Q: The target is an SCP2 sterol-binding domain-containing protein from a Chloroflexota bacterium.

Target: MAPHRSQAHHKNKENPMPEAKEVFSEIENRIKSKPEKAAGLNATYQFDLTGESWTLKIADGAATVSPGAAQSPNTTLIASTDDWMNIATGKLNPVQAFMQQKLKVKGDMGLAMKLQGLLQ

Starting minibinder: SESEEEQREALRILRALFRKFERRLRAALEAAAAKGEVSENEIIDIIMEVADEIFDEHEDEVVKVLKARGLPVDDEEIARNGFLALMVYLLQQQ

Predicted starting complex, target first:
Amino acid sequence: MAPHRSQAHHKNKENPMPEAKEVFSEIENRIKSKPEKAAGLNATYQFDLTGESWTLKIADGAATVSPGAAQSPNTTLIASTDDWMNIATGKLNPVQAFMQQKLKVKGDMGLAMKLQGLLQ
Amino acid sequence: SESEEEQREALRILRALFRKFERRLRAALEAAAAKGEVSENEIIDIIMEVADEIFDEHEDEVVKVLKARGLPVDDEEIARNGFLALMVYLLQQQ
């Protein structure tokens, strides 16, 4: 057993992994912080993750996030929760994720690209 | 082999399609910029329009390229989205 405690043997504390709710809340806040960039964009996005769905509605510079599927989304983004977290936190480029089939898009790809531009 | 030959042909086609995409995109962006400031959303619309024009003109070649890269082609919307994504991906690689 370790016979002593030293500063050189610090264990990393387990960081809480962000949950989907936290990431979508950050996305909502980021869009709200730049309403001029979202002006003129009116779209409902559905996100189908591992075992859960989320809805992001953007209307006239406002953004609203809610859990669950949308009734009539303009586009649906499909990824595992882990892949989505990497995309949303900037660890995985979304176009690259699409080419690797880690992200699938049903419906309007232009709206998906405009959302990506909004979050940069 | 047939698979290697198909991959080489698909690559030649891809390079030709991308050169056309890049040329038309540059021309369209220059024309838009001459009229005033161009927003990010307008740039995205132009990218989509150019990709759709090339898809319409070269559908069989685009489908061949997408298949060679393992991208789905079962639905026209899916194929158009795949081609658009491929063009954007290649722009990012420059």
């Amino acid at each position: 057993m370790a016979p002593h405690r030293s500063q050189a043997h610090h264990k990393n504390k387990e960081n809480p992994m962000p949950e989907a709710k936290e990431v979508f809340s950050e996305i909502e806040n980021r869009i709200k912080s730049k309403p001029e960039k979202a002006a003129g964009l009116n779209a409902t996005y559905q996100f189908d993750l591992t075992g859960e769905s989320w809805t992001l509605k953007i209307a006239d510079g406002a953004a609203t996030v809610s859990p669950g599927a949308a009734q009539s989304p303009n586009t649906t983004l499909i990824a595992s929760t882990d892949d989505w977290m990497n995309i949303a936190t900037g660890k995985l480029n979304p176009v690259q994720a699409f080419m690797q089939q880690k992200l699938k898009v049903k419906g309007d790809m232009g709206l998906a690209m405009k959302l990506q531009g909004l979050l940069q | 082999s047939e698979s290697e030959e198909e991959q080489r042909e698909a690559l030649r086609i891809l390079r030709a399609l991308f050169r056309k995409f890049e040329r038309r995109l540059r021309a369209a962006l220059e024309a838009a910029a001459a009229k005033g400031e161009v927003s990010e959303n307008e740039i995205i619309d132009i990218i989509m329009e150019v990709a759709d024009e090339i898809f319409d003109e070269h559908e069989d070649e685009v489908v061949k390229v997408l298949k060679a890269r393992g991208l789905p082609v079962d639905d026209e919307e899916i194929a158009r989205n795949g081609f658009l994504a491929l063009m954007v991906y290649l722009l990012q690689q420059q």

How does this design sit?

A: Binder helix 2 lies against target Gly110, Met113 and Lys114, forming salt bridges to Lys37 and Lys114. Helix 4 covers the target's hydrophobic Val95, Phe98, Met99 and Met109, and a loop reaches its Gln101. All structures and binding effects here are predicted, not measured, and may be mistaken.

Q: What does tyrosine in place of binder Asn81 do?

A: Asn81 hydrogen-bonds to the target's Gly107 backbone and touches its Met109. The variant ranks far worse than the start. No reliable pose emerges; the ring is probably too bulky to replace a small amide.

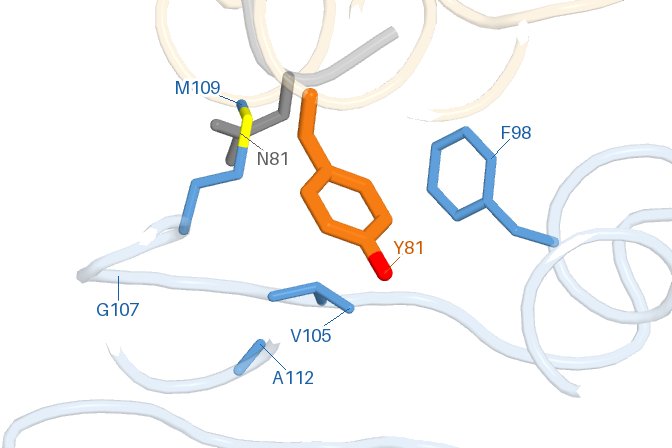
Tyrosine (orange) in place of Asn81 (gray), with target Phe98, Gly107 and Met109 (blue). Throughout, dashed lines are the polar contacts of just the one model drawn; the text goes by what most predictions agree on, which may be fewer bonds.

Q: And phenylalanine in place of Asn41?

A: Asn41 touches only target Lys114. The mutation is predicted to be helpful, so this variant becomes the template, the design that further mutations build on. The ring adds target Ala38, Leu41 and Leu118, probably burying a hydrophobic patch that asparagine leaves exposed.

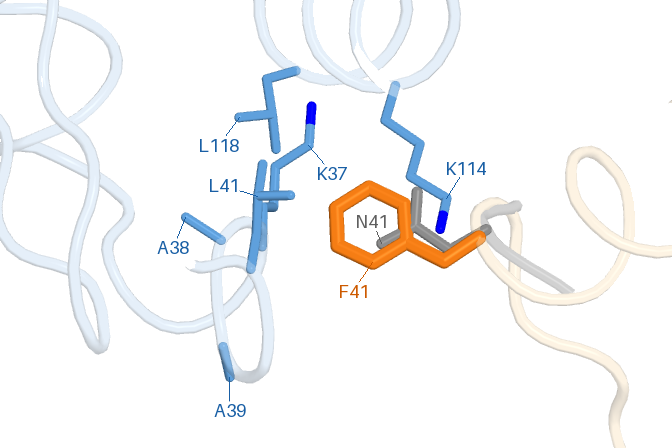
Phenylalanine in place of Asn41, with target Ala38, Leu41, Lys114 and Leu118.

Q: What about isoleucine in place of Leu71, asparagine in place of Glu77 and threonine in place of Ala85?

A: The originals meet target Met99, Gly107 and Phe98, respectively. This variant ranks far below the template. Position 77 loses a hydrogen bond to the target backbone, and binder Leu86 leaves target Met99. Branched threonine may crowd the interface, but no mutation is isolated.

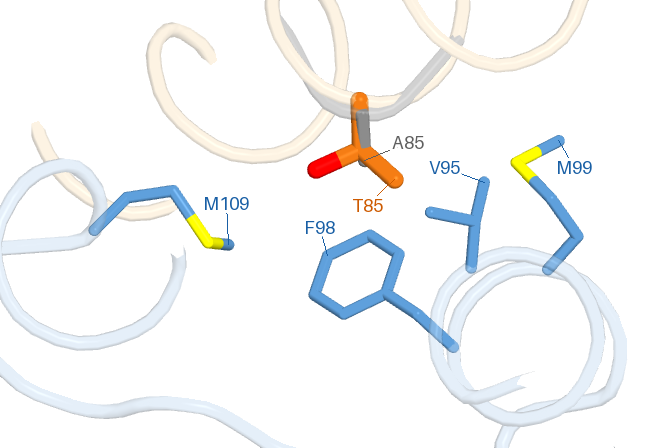
Threonine in place of Ala85, with target Val95, Phe98 and Met99.

Q: Glutamate in place of Ile44, asparagine in place of Gly70 and leucine in place of Glu77?

A: Ile44 rests against target Met113 and Lys114; the others hydrogen-bond to target Gln101 and Gly107. The combination is predicted to be strongly deleterious. Most contacts persist, though the Gly107 bond goes. Partly burying a charge at 44 may be costly.

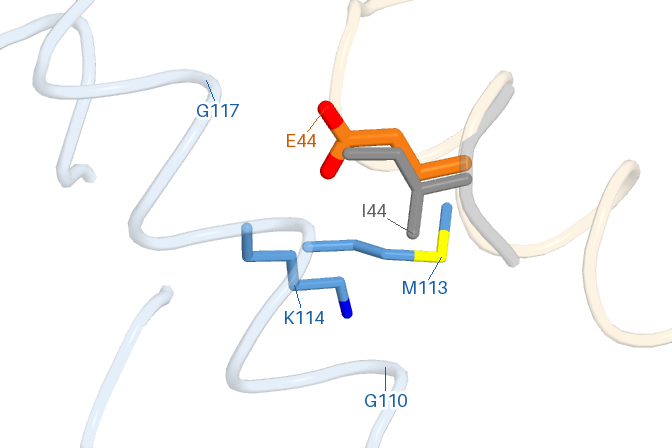
Glutamate in place of Ile44, with target Met113 and Lys114.

Q: Leucine in place of Phe41, methionine in place of Ile47 and isoleucine in place of Leu86?

A: Phe41 covers its hydrophobic patch, Ile47 grazes target Met113, and Leu86 meets target Met99. The variant ranks worse. Position 41 keeps only target Lys114, and binder Gln92 leaves target Val95. Looser packing may explain it, though any of the three could be responsible.

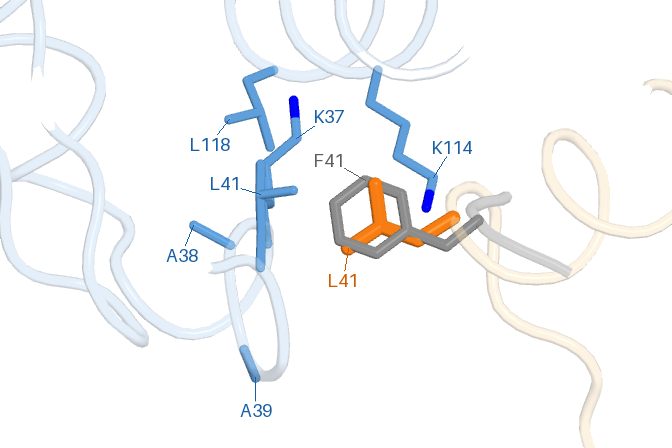
Leucine in place of Phe41, with target Ala38, Lys114 and Leu118.

Q: How about glutamine in place of Ile44, histidine in place of Asn81 and phenylalanine in place of Val88?

A: Ile44 contacts target Met113 and Lys114, Asn81 bonds to target Gly107, and Val88 touches target Val95. Together the mutations are predicted to be very harmful. Gln44 gains a hydrogen bond to the backbone of target Met113, which Phe88 also reaches, but His81 lacks the Gly107 bond, a plausible part of the cost.

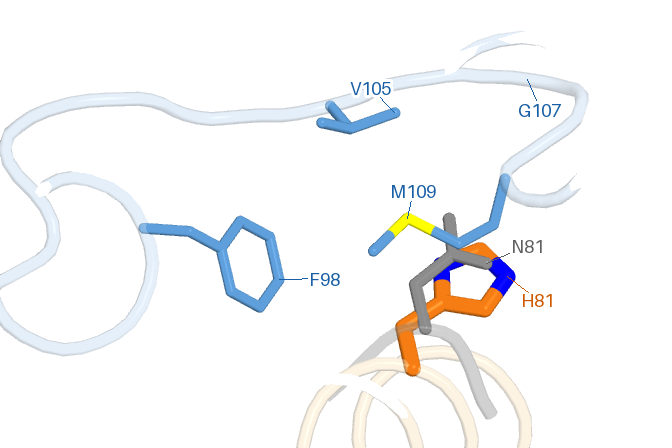
Histidine in place of Asn81, with target Gly107 and Met109.

Q: Tryptophan in place of Phe83?

A: Phe83 has no lasting target contact. The mutation is predicted to be neutral and is not kept. Tryptophan has none either, so this position probably faces away.

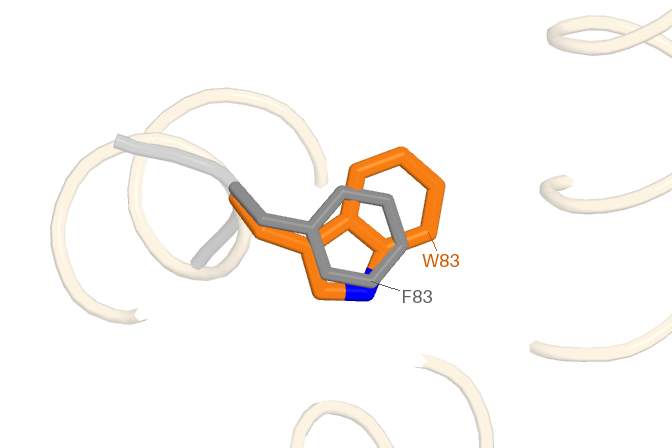
Tryptophan in place of Phe83, with no target residue nearby.

Q: Threonine in place of Gln92?

A: Gln92 leans on target Val95. This variant ranks worse. Threonine loses the contact, perhaps because it is shorter and branched.

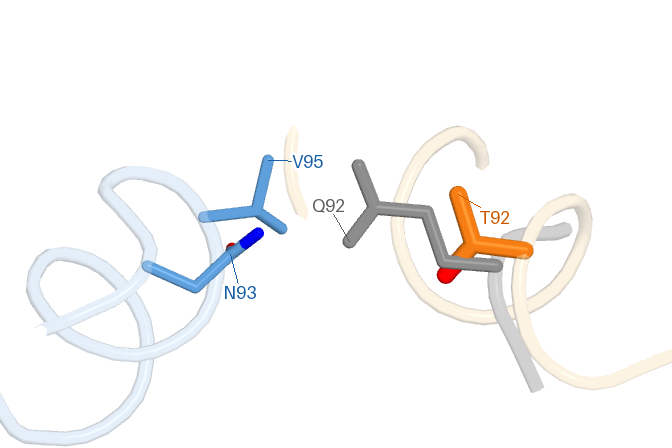
Threonine in place of Gln92, with target Asn93 and Val95.

Q: Tyrosine in place of Phe41, aspartate in place of Leu86 and alanine in place of Gln92?

A: The originals cover the target's Leu118 patch, Met99 and Val95, respectively. The variant ranks far worse, and its placement is uncertain. A hydroxyl and a charge may both suit these oily surfaces poorly.

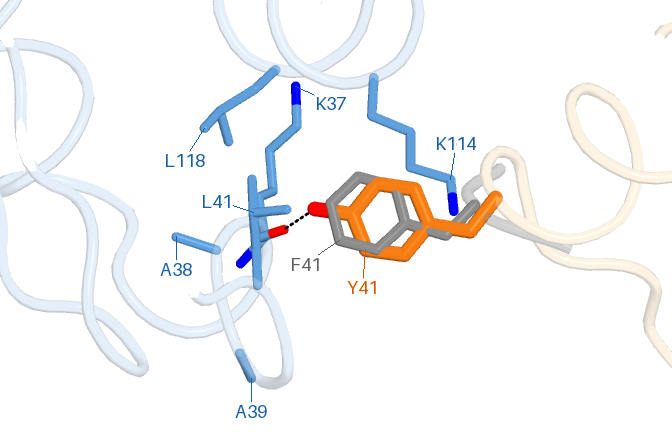
Tyrosine in place of Phe41, with target Ala38, Leu41 and Leu118.

Q: What about arginine in place of Ala16, isoleucine in place of Ala79 and glutamine in place of Leu84?

A: Only Leu84 steadily touches the target, at Met109 and Met113. The set is predicted to be beneficial, and all three join the template. Gln84 keeps Met109, while binder Ile44, Met48 and Val88 gain target Gly110, Met109 and Met113, respectively. The helices may settle more snugly, but no single mutation can be credited.

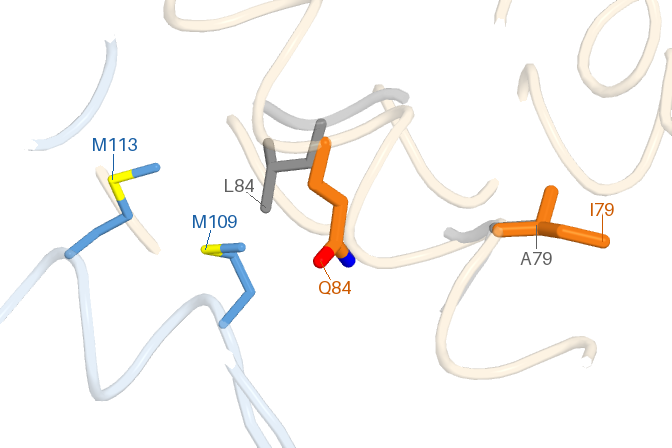
Glutamine in place of Leu84 and isoleucine in place of Ala79, with target Met109 and Met113.

Q: Tryptophan in place of Gly82, leucine in place of Tyr89 and valine in place of Gln92?

A: Gly82 skims target Phe98 and Met99, Tyr89 covers target Val95 and Met99, and Gln92 also meets Val95. The variant ranks worse than the new template. Trp82 reaches target Phe98, Met99 and Gln101, but the binder loop loses its contacts, and positions 88 and 92 leave Val95. The large ring may displace the loop.

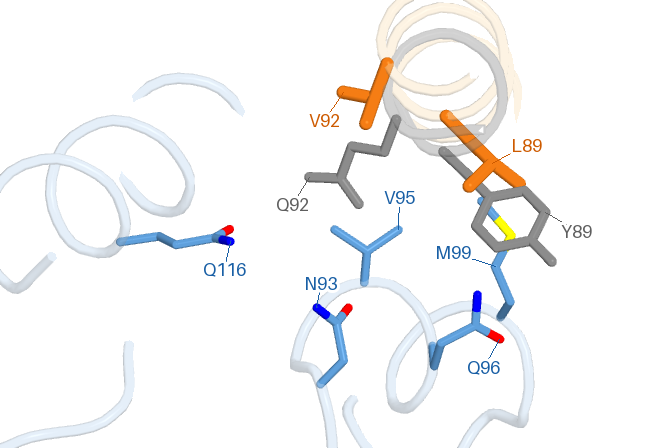
Leucine in place of Tyr89 and valine in place of Gln92, with target Val95 and Met99.

Q: Aspartate in place of Glu77?

A: In this template, Glu77 only brushes target Lys106 and Gly107. The mutation is predicted to be harmless but is not adopted. Aspartate makes no steady contact, and there seems little to lose.

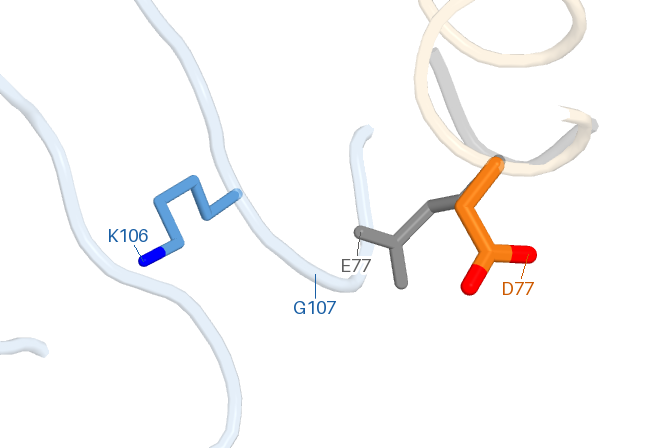
Aspartate in place of Glu77, with target Lys106 and Gly107.

Q: Valine in place of Phe41, glycine in place of Gln84 and threonine in place of Tyr89?

A: Phe41 fills its patch, Gln84 meets target Met109, and Tyr89 spans target Val95 and Met99. This variant ranks far worse. Val41 retains only target Lys114, and the other two hardly reach the target. Smaller side chains probably bury less surface, and glycine may weaken the helix.

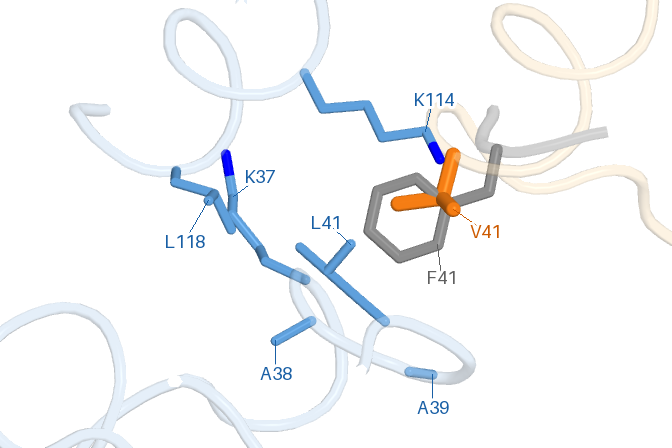
Valine in place of Phe41, with target Ala38, Lys114 and Leu118.

Q: Arginine in place of Glu30, lysine in place of Phe55 and proline in place of Glu59?

A: None of the originals steadily contacts the target. The variant ranks about the same, so the template stands. The replacements also stay off the interface, which likely explains the tolerance.

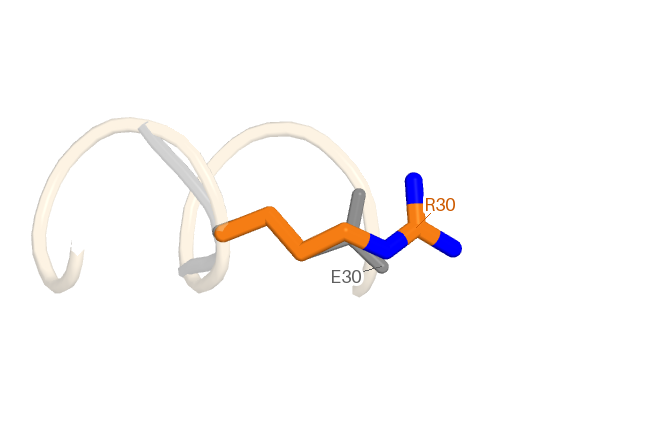
Arginine in place of Glu30, with no target residue nearby.

Q: Isoleucine in place of Val88?

A: Val88 sits against target Val95 and Met113. The mutation is predicted to be neutral and is left out. Isoleucine keeps both contacts, its extra carbon apparently adding little.

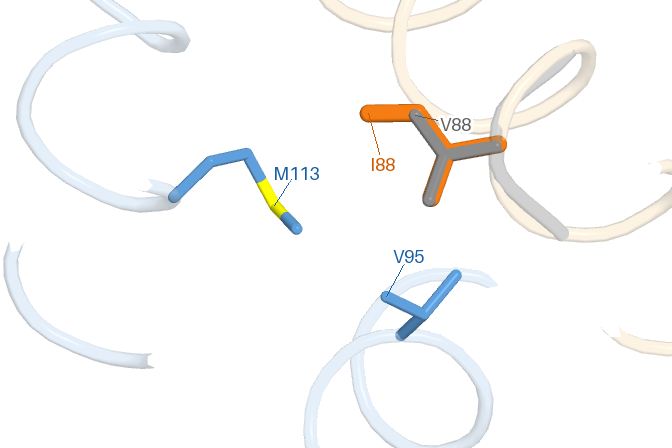
Isoleucine in place of Val88, with target Val95 and Met113.

Q: What does leucine in place of Phe41 do alone?

A: Phe41 touches target Ala38, Leu41, Lys114 and Leu118. The variant ranks about level, and phenylalanine stays. Leucine holds Ala38 and Lys114, suggesting that a fairly large hydrophobic side chain suffices in this template. The earlier loss involving leucine may reflect its companion mutations or the older template.

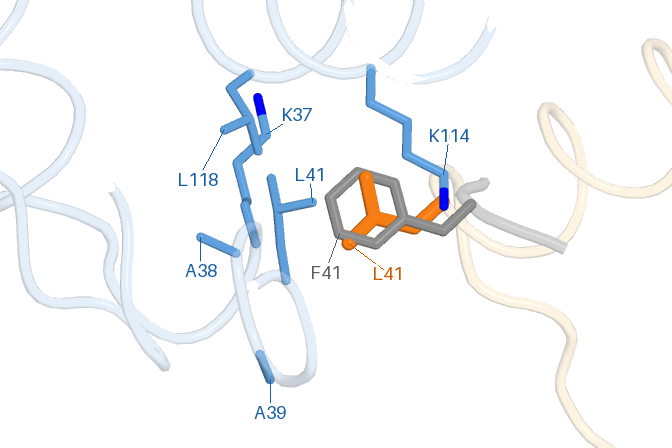
Leucine in place of Phe41, with target Ala38, Leu41 and Lys114.

Q: Tryptophan in place of Ala85?

A: Ala85 nestles against target Phe98. The mutation is predicted to be highly deleterious. Tryptophan also touches target Pro94, Val95, Leu103, Val105, Met109 and Met113, but binder Val88 loses Val95. The added contacts probably reflect crowding in a tight space.

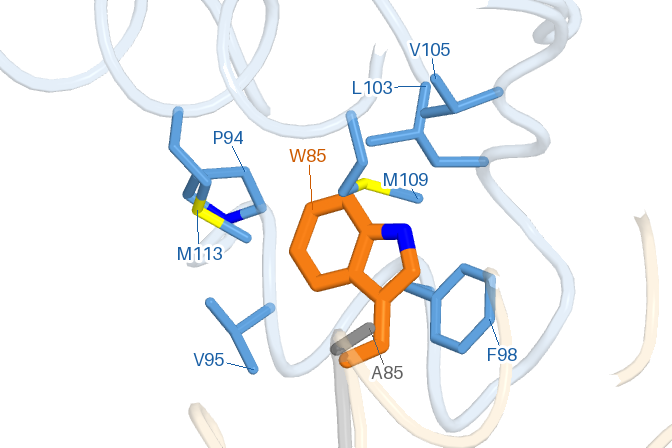
Tryptophan in place of Ala85, with target Val95, Phe98 and Met109.

Q: Leucine in place of Phe41, glutamine in place of Glu77 and asparagine in place of Gln92?

A: Phe41 covers its patch, Glu77 grazes target Lys106 and Gly107, and Gln92 meets target Val95. The set is predicted to be harmless, leaving the template unchanged. Leucine again holds target Ala38 and Lys114, Gln77 rests on Gly107, and Asn92 scarcely reaches Val95. The contacts do not explain why less packing on Val95 is tolerated here.

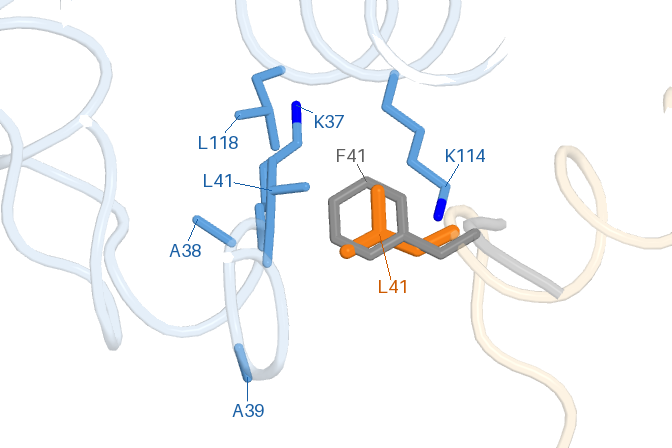
Leucine in place of Phe41, with target Ala38, Lys114 and Leu118.

Q: Methionine in place of Leu71?

A: Leu71 lies against target Met99. The variant ranks much the same and is not carried forward. Methionine preserves the contact, presumably because it is similarly sized and hydrophobic.

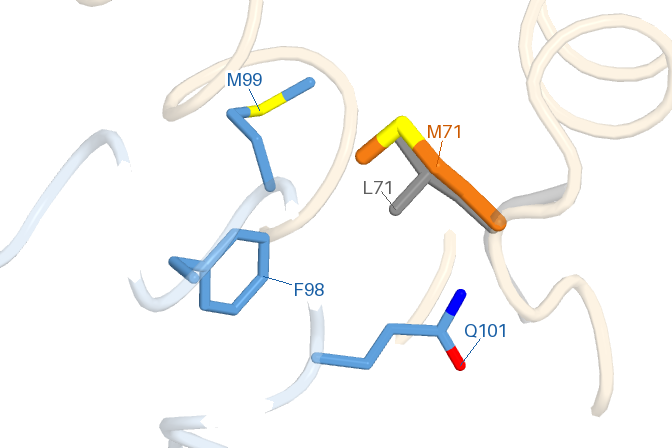
Methionine in place of Leu71, with target Phe98, Met99 and Gln101.

Q: Which design ranks best overall?

A: The one with phenylalanine in place of Asn41, arginine in place of Ala16, isoleucine in place of Ala79 and glutamine in place of Leu84. It ranks far better than the start, with a confidently predicted interface.

Its sequence: SESEEEQREALRILRRLFRKFERRLRAALEAAAAKGEVSEFEIIDIIMEVADEIFDEHEDEVVKVLKARGLPVDDEEIIRNGFQALMVYLLQQQ

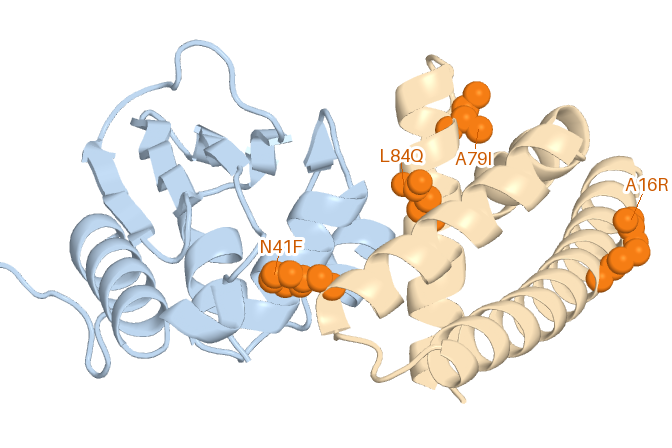
The final complex, with the target pale blue, the binder pale orange and mutated side chains as orange spheres.

Q: What does this target want from a binder?

A: On helix 2, the predictions favor a sizeable hydrophobic residue at 41, facing target Ala38 and Leu118. Beside it, nonpolar Ile44 and Met48 cover the target helix around Gly110, while Asp45 pairs with target Lys114.

On helix 4, they favor asparagine at 81, bonding to the target's Val105 and Gly107 backbone, and small alanine at 85 against target Phe98. Glutamine is accommodated at 84. Binder Leu86, Val88, Tyr89 and the long Gln92, with a hydrophobic loop residue at 71, cover target Val95 and Met99.

They disfavor bulky rings at 81 or 85 and threonine at 92. Less certainly, since the evidence comes from combined mutations, they disfavor negative charges at 44 or 86 and shrinking several contact residues at once.